# Designing a minibinder against barrier-to-autointegration factor 1

The target was barrier-to-autointegration factor 1 from Nematostella vectensis.

Target sequence: MTTKKHENFVGEPMGRKAVDKVPGIGPEHKKELERKGIHYAHQLLGEYLVCNMDKGKFGDYIMRIGANNKEKNGCFEAMKGWCDEHL

Starting binder: DKEIKDLLKDPDVKFLYDNAKDLYEKFKGGEEDPSEVLKEILRDLIVIVYIILKKIKDKNSKVKKLAEKYFDRLKKMYKKLEKEIEKEKKKQ

Modelled complex:
Amino acid sequence: MTTKKHENFVGEPMGRKAVDKVPGIGPEHKKELERKGIHYAHQLLGEYLVCNMDKGKFGDYIMRIGANNKEKNGCFEAMKGWCDEHL
Amino acid sequence: DKEIKDLLKDPDVKFLYDNAKDLYEKFKGGEEDPSEVLKEILRDLIVIVYIILKKIKDKNSKVKKLAEKYFDRLKKMYKKLEKEIEKEKKKQ
Repeated sequence: MTTKKHENFVGEPMGRKAVDKVPGIGPEHKKELERKGIHYAHQLLGEYLVCNMDKGKFGDYIMRIGANNKEKNGCFEAMKGWCDEHL
Repeated sequence: DKEIKDLLKDPDVKFLYDNAKDLYEKFKGGEEDPSEVLKEILRDLIVIVYIILKKIKDKNSKVKKLAEKYFDRLKKMYKKLEKEIEKEKKKQ
């Protein structure tokens, strides 16, 4: 089951989208990511690639910013889905 | 070259290129911690290199071969830099 946010994210070029356009990333998570120098969705994609696109490693990264299991899984599926659709 | 010009037509590649230029200006300006800015630049480059790796279909492309070679190298550099930054923060 996918959300509207997921469909919108995966269906469009990433462009200049702010990081809170990524599924699983809300306003509070955005603030924590900004403290880490992550302002844009493509920067979070960079962290996903550094994690070797591994669900566990990337999930751990997202949990460290305060996300719950649903949010981390949604974020992983969004990054994987975007890459599958555009790359 | 033609492959580079075609890649810059991709809006995601174009944005990443423009962002890397902005980060370079931040680095030259010296206002922010150079190590943190370098980390941001490396992360940007990792994304650019991966897009190149995935979008160039010509297996004989020199640009694609360079992207394959450097993708793992850049990730290793990023992880090493990240560890060094964390070590320096703990010394403070």

All structures and binding effects described here were predicted by computation rather than measured.

## N19H

In the starting design, the first baseline, N19 on the binder's helix 2 only grazed the target's Y40, H42 and Q43. Against that baseline, N19H was predicted to win on binding. The histidine settled against all of these residues, probably because its flat ring offered their side chains more surface than the small amide had. N19H became the baseline.

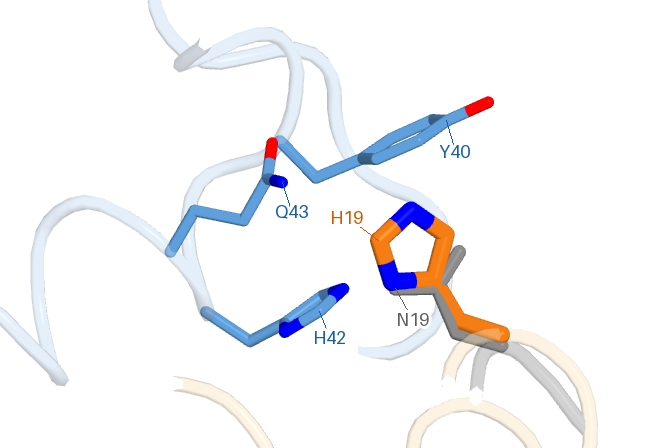
N19H beside the target's Y40, H42 and Q43, with the old side chain in gray, the new one in orange and target residues in blue. Only one of the repeated predictions is pictured each time, with dashes for its possible hydrogen bonds; the discussion ignores those that don't recur across predictions.

## P11E

The binder's P11, also on helix 2, rested against P13 in a target loop. Changing it to glutamate did not appreciably move predicted binding. The new side chain only brushed P13, which suggests that the proline contact contributed little. The baseline stayed as it was.

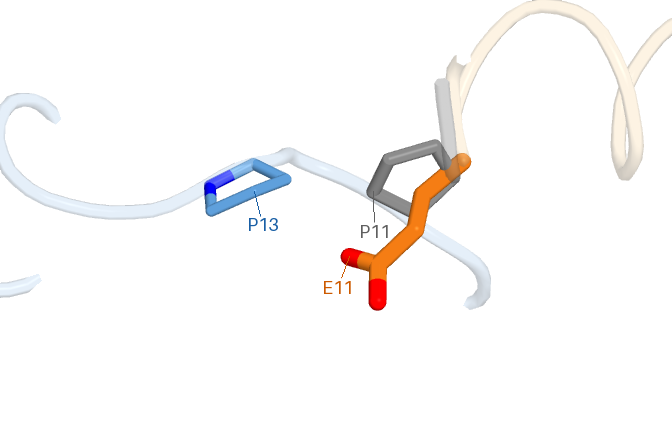
P11E with the target's P13.

## I46F

On the binder's helix 3, I46 lay against the target's L49. When I46F was introduced, modelled binding weakened. The phenylalanine reached the target's G46 and V50 as well as L49, but the binder's H19 lost its packing with Q43, and its R43 lost packing with I38 and E47. The ring may have been too bulky, gaining local contact at its neighbors' expense. I46 was kept.

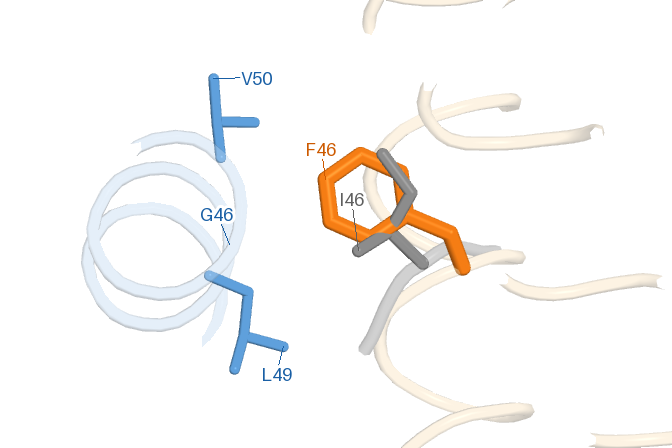
I46F with the target's G46, L49 and V50.

## D72E

D72, on the binder's helix 4, had no consistent contact with the target. D72E rendered the binder no more or less sticky in the prediction. Glutamate kept the same charge and also made no lasting contact, so the interface had little reason to respond. The change was not adopted.

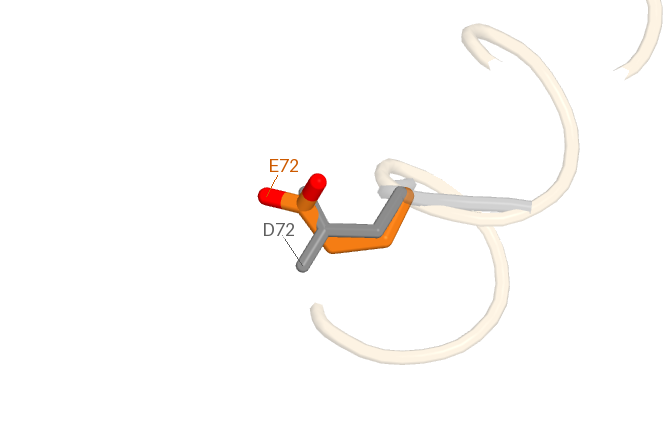
D72E, with no target residue near enough to draw.

## E40Y

The binder's E40, on helix 3, lightly touched the target's G37 and Q43. Relative to the baseline, E40Y made an equivalent binder by prediction. The tyrosine lay against G37, while the binder's R43 lost contact with the target's I38. The gain and loss may have offset each other, and E40 stayed.

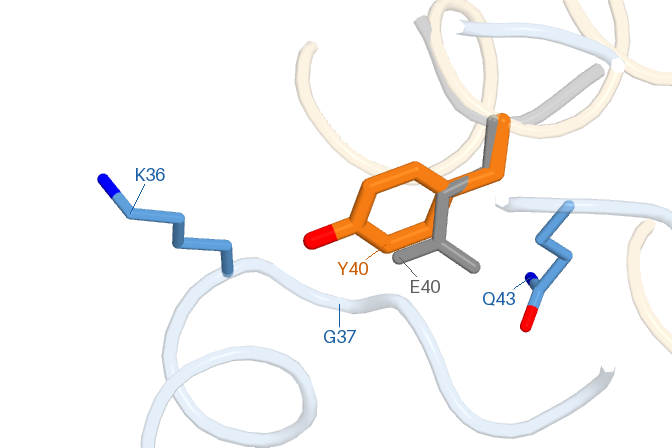
E40Y with the target's K36, G37 and Q43.

## Y50V

Y50, on the binder's helix 3, spanned the target's L49, M53 and L87. Against the baseline, Y50V lost heavily on predicted binding. Valine reached only L49, and the binder's K55 also came away from L87. A short side chain evidently could not cover this broad hydrophobic patch, even though it was nonpolar. Y50 was retained.

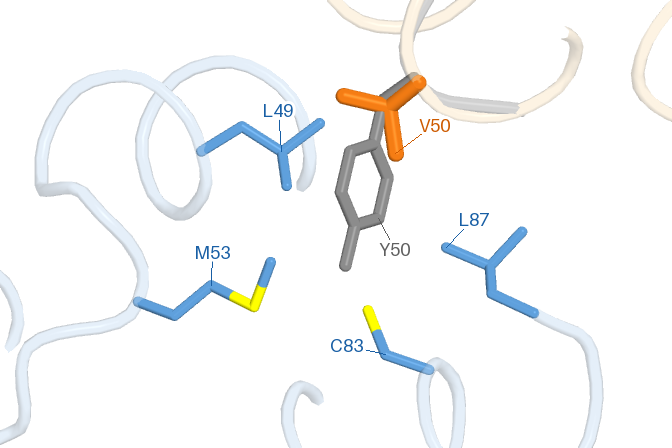
Y50V with the target's L49, M53, C83 and L87.

## F15Y

The binder's F15, on helix 2, sat against the target's G15, R16, Y40 and H42. Adding a hydroxyl through F15Y did not shift computed binding to any real extent. Tyrosine kept these contacts except Y40. The binder's P11 and D12 lost their packing with the target's P13, and D12 also lost it with M14. Keeping an aromatic ring may have preserved what mattered most here. The baseline kept F15.

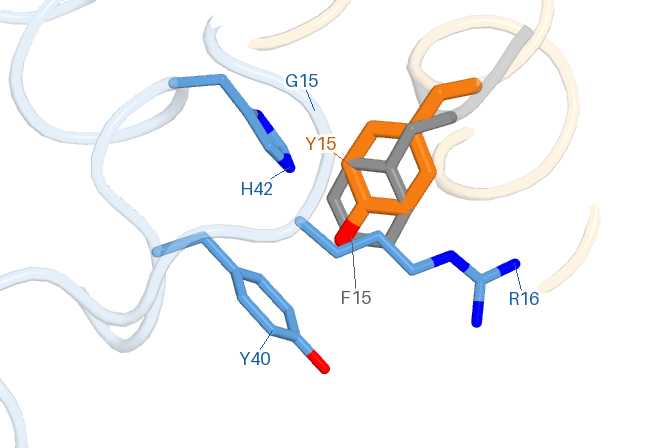
F15Y with the target's G15, R16, Y40 and H42.

## E40T

This mutant returned to the binder's E40 and its glancing contacts with the target's G37 and Q43. With threonine introduced, predicted binding was weakened. T40 merely skimmed Q43, the binder's H19 lost packing with the target's H42 and Q43, and its R43 lost I38. Because E40Y had also lost the I38 contact without a penalty, the disturbance around H19 was the likelier cause. E40T was dropped.

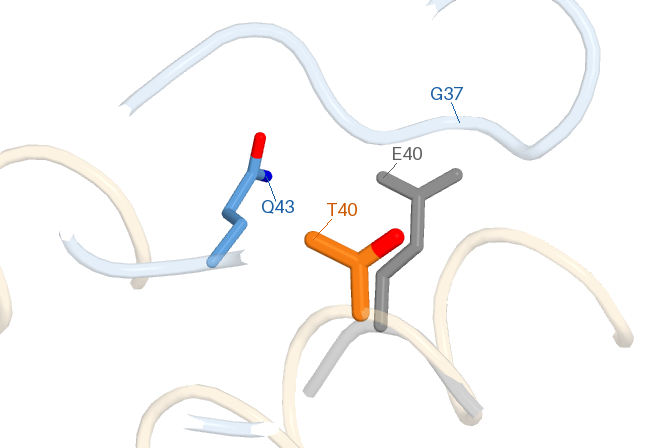
E40T with the target's G37 and Q43.

## Y78P

Y78, on the binder's helix 4, lay against the target's E47 and V50 and hydrogen-bonded to E47. Y78P rendered the modelled binder less sticky toward the target. Proline scarcely reached V50, the binder's K79 lost its packing there, and its R43 lost packing with the target's Q43 and G46. New hydrogen bonds, from the binder's E40 to Q43 and D44 to H42, did not compensate. Proline is short and lacks the backbone hydrogen a helix needs, so it probably both removed surface and strained helix 4. Y78 stayed.

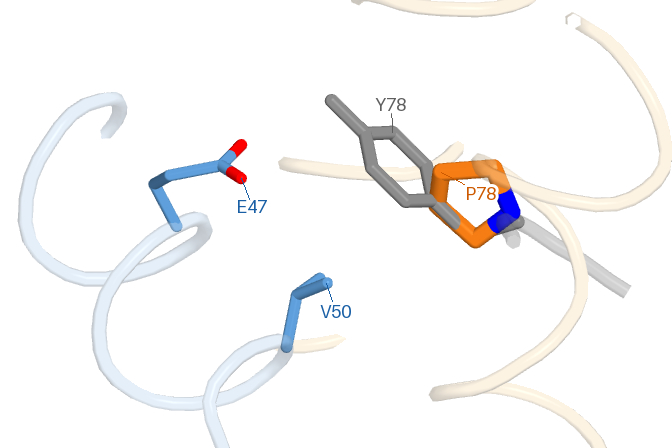
Y78P with the target's E47 and V50.

## I46V

Here the binder's I46, which contacted the target's L49, was shortened by a carbon. Relative to the baseline, I46V was predicted to be an equivalent binder. Valine still met L49, and the binder's K75 gained contact with the target's V50. Together with I46F, this suggested a site suited to a compact aliphatic side chain. The baseline was unchanged.

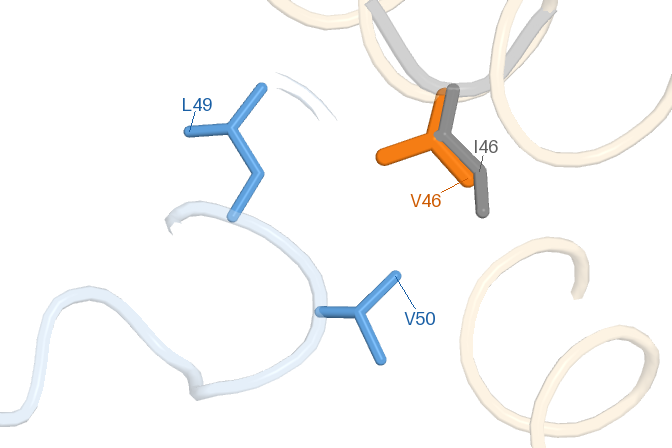
I46V with the target's L49 and V50.

## K54R

The binder's K54, on helix 3, leaned against L87, the target's last residue. Against the baseline, K54R came out as a likely tie in predicted binding. Arginine kept the L87 contact, presumably because it also has a long hydrocarbon stem ending in a positive charge. K54 remained.

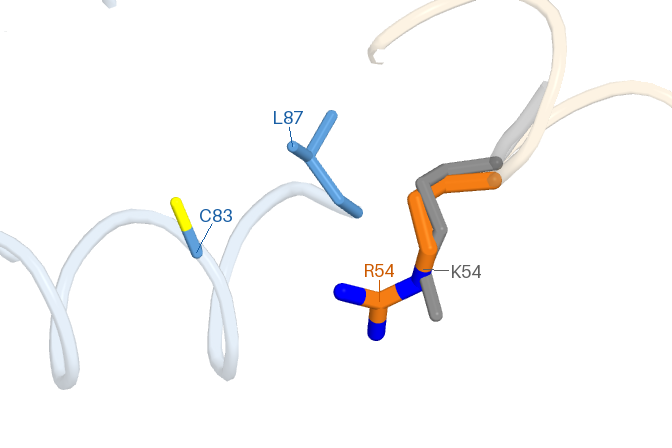
K54R with the target's C83 and L87.

## Y50E

The binder's Y50, lying across the target's L49, M53 and L87, was now changed to glutamate. This impaired predicted binding. Like valine, glutamate held only L49, and the binder's K55 again lost L87. Both results pointed to a need for the ring's reach, and a charge is also a poor match for nonpolar surface. The contacts did not explain why the penalty was smaller than with valine. Y50 was kept.

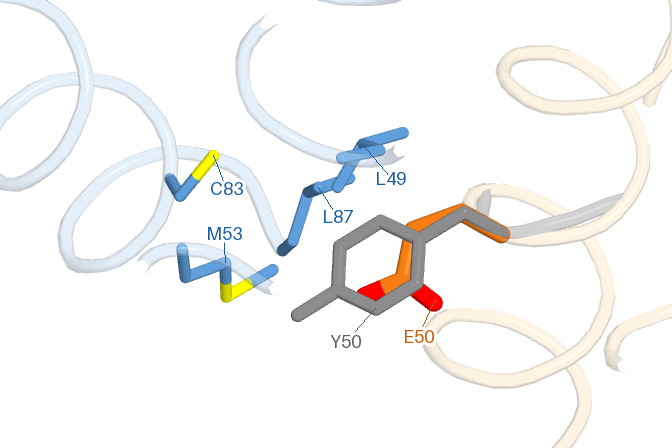
Y50E with the target's L49, M53, C83 and L87.

## K79L

K79, on the binder's helix 4, touched the target's V50 and hydrogen-bonded to its backbone. When K79L was introduced, computed binding was left essentially unchanged. Leucine kept the packing but could not make the hydrogen bond, implying that nonpolar contact was enough. The change was not carried forward.

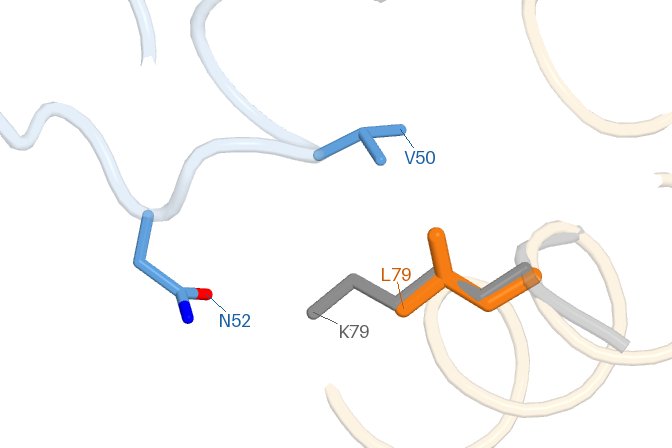
K79L with the target's V50 and N52.

## K55E

The binder's K55, on helix 3, rested against the target's L87. K55E was predicted to make the binder less sticky. Glutamate made only faint contact with the target's H86 and L87. Its shorter stem probably supplied less packing, and its negative charge may have been unwelcome near the carboxylate that ends the target chain. The baseline kept K55.

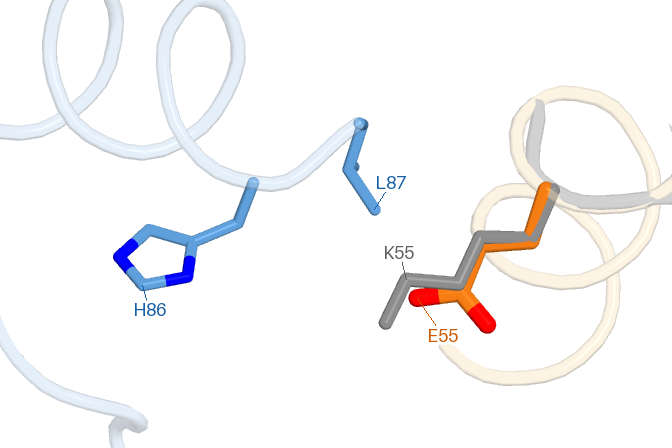
K55E with the target's H86 and L87.

## Y78M

This mutant revisited the binder's Y78, which hydrogen-bonded to the target's E47 and lay against E47 and V50. Relative to the baseline, Y78M gave an equivalent binder in the model. Methionine kept V50 and gave up E47 altogether. The hydrogen bond therefore seemed dispensable when a sizeable hydrophobic side chain covered V50. The baseline did not change.

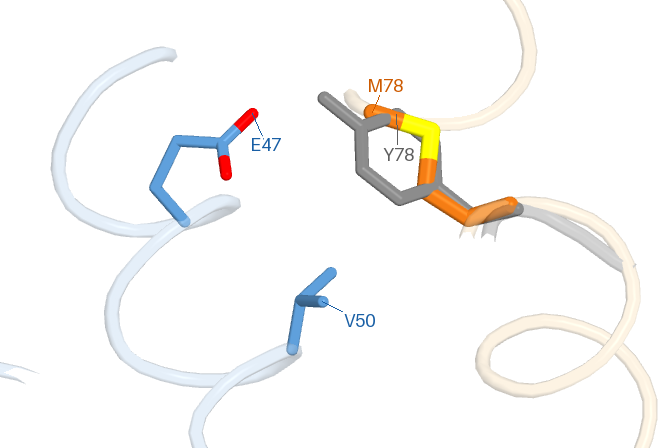
Y78M with the target's E47 and V50.

## Y78N

Asparagine was next to replace the binder's Y78 at the target's E47 and V50. Against the baseline, Y78N was predicted to lose on binding. Like methionine, it touched V50 and not E47, but as with proline, the binder's K79 lost its packing with V50. Comparing these mutants suggested that good nonpolar coverage of V50 mattered, and that a small polar side chain could not supply it. Y78 was retained.

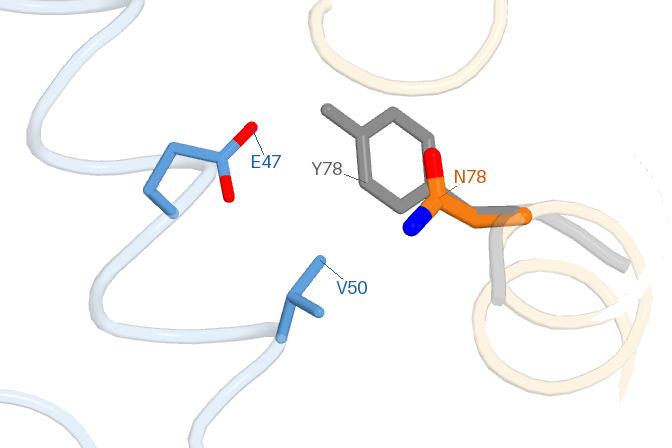
Y78N with the target's E47 and V50.

## K79I

The binder's K79, with its packing and backbone hydrogen bond to the target's V50, was changed to isoleucine. This did not noticeably move predicted binding. Isoleucine kept the packing without the bond, as leucine had, again suggesting that the bond was optional. The binder's H19 lost contact with the target's Q43 at no apparent cost. K79 stayed.

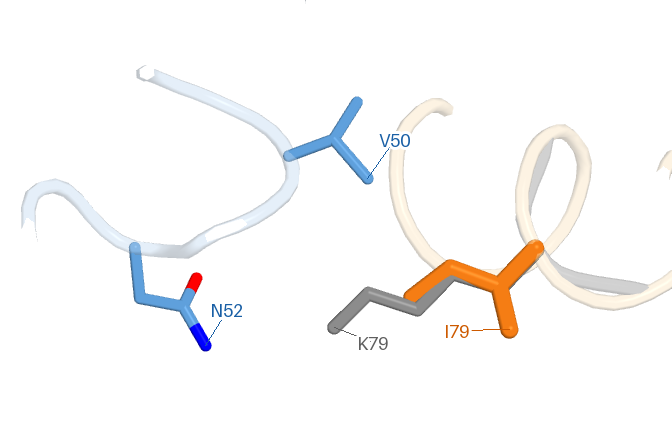
K79I with the target's V50 and N52.

## D18M

D18, on the binder's helix 2, made no persistent contact with the target. When D18M was introduced, predicted binding improved. Methionine made no persistent contact either, so the contacts did not explain the gain. It favors helices more than aspartate does and may have steadied the segment carrying the binder's F15 and H19, but that is conjecture. D18M joined N19H in the baseline.

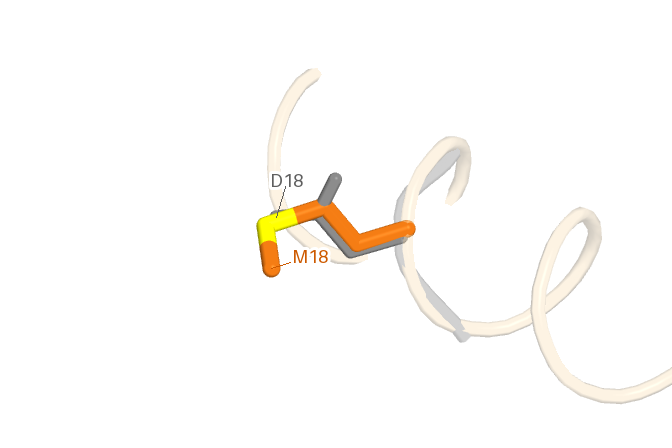
D18M, with no target residue near enough to draw.

## K90A

K90, near the end of the binder's helix 4, had no regular contact with the target. K90A left the binder neither more nor less sticky by prediction. Alanine likewise stayed clear of the target, consistent with a position outside the interface. The change was not adopted.

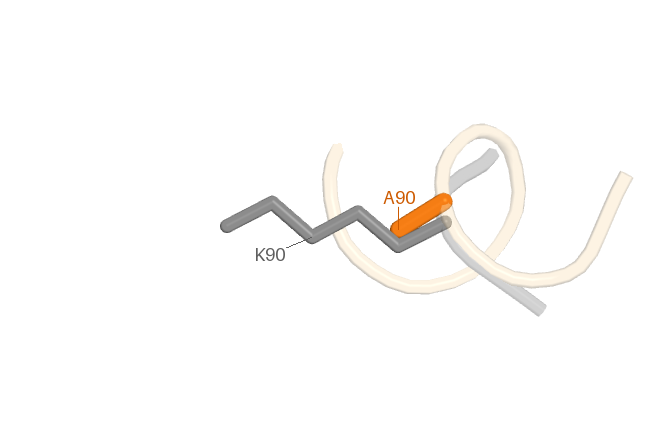
K90A, with no target residue near enough to draw.

## The final design

The best design was D18M/N19H. It was predicted to bind far better than the starting design, and its interface was modelled with confidence.

Final binder: DKEIKDLLKDPDVKFLYMHAKDLYEKFKGGEEDPSEVLKEILRDLIVIVYIILKKIKDKNSKVKKLAEKYFDRLKKMYKKLEKEIEKEKKKQ

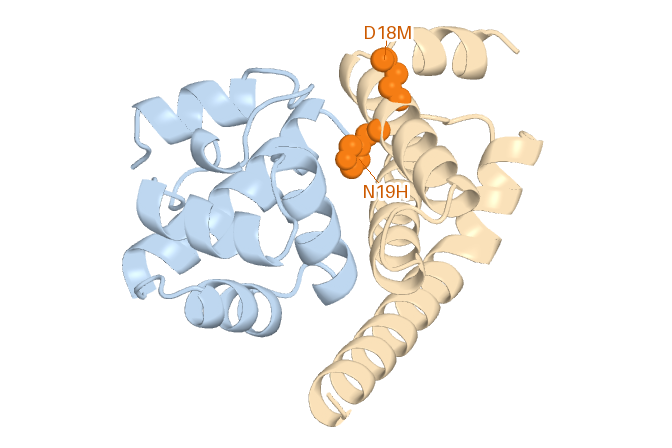
The final complex, with the target in pale blue, the binder in pale orange and the changed side chains, M18 and H19, as orange spheres.

## What this target wants from a binder

On binder helix 3, the predictions favor a large aromatic residue at position 50 to span the target's L49, M53 and L87. Shortening it to valine was the costliest change, and glutamate also hurt. They favor isoleucine or valine over a bulky ring at 46, lysine or arginine at 54, and lysine over glutamate at 55. Position 40 accepted glutamate or tyrosine but not threonine.

On binder helix 2, they favor an aromatic ring at 15 and histidine at 19 against the target's Y40 and H42 region, along with methionine at 18 for reasons that remained unclear. The binder's D12, hydrogen-bonded to the target's M14 and G15 backbone, and its R43, salt-bridged to E47, were also part of the interface, but neither was varied.

On binder helix 4, the predictions favor covering the target's V50, using tyrosine or methionine at 78 and lysine, leucine or isoleucine at 79. Proline and asparagine at 78 are best avoided. Across these mutants, well-fitted packing appeared to count for more than individual hydrogen bonds, provided that it left the neighboring contacts in place.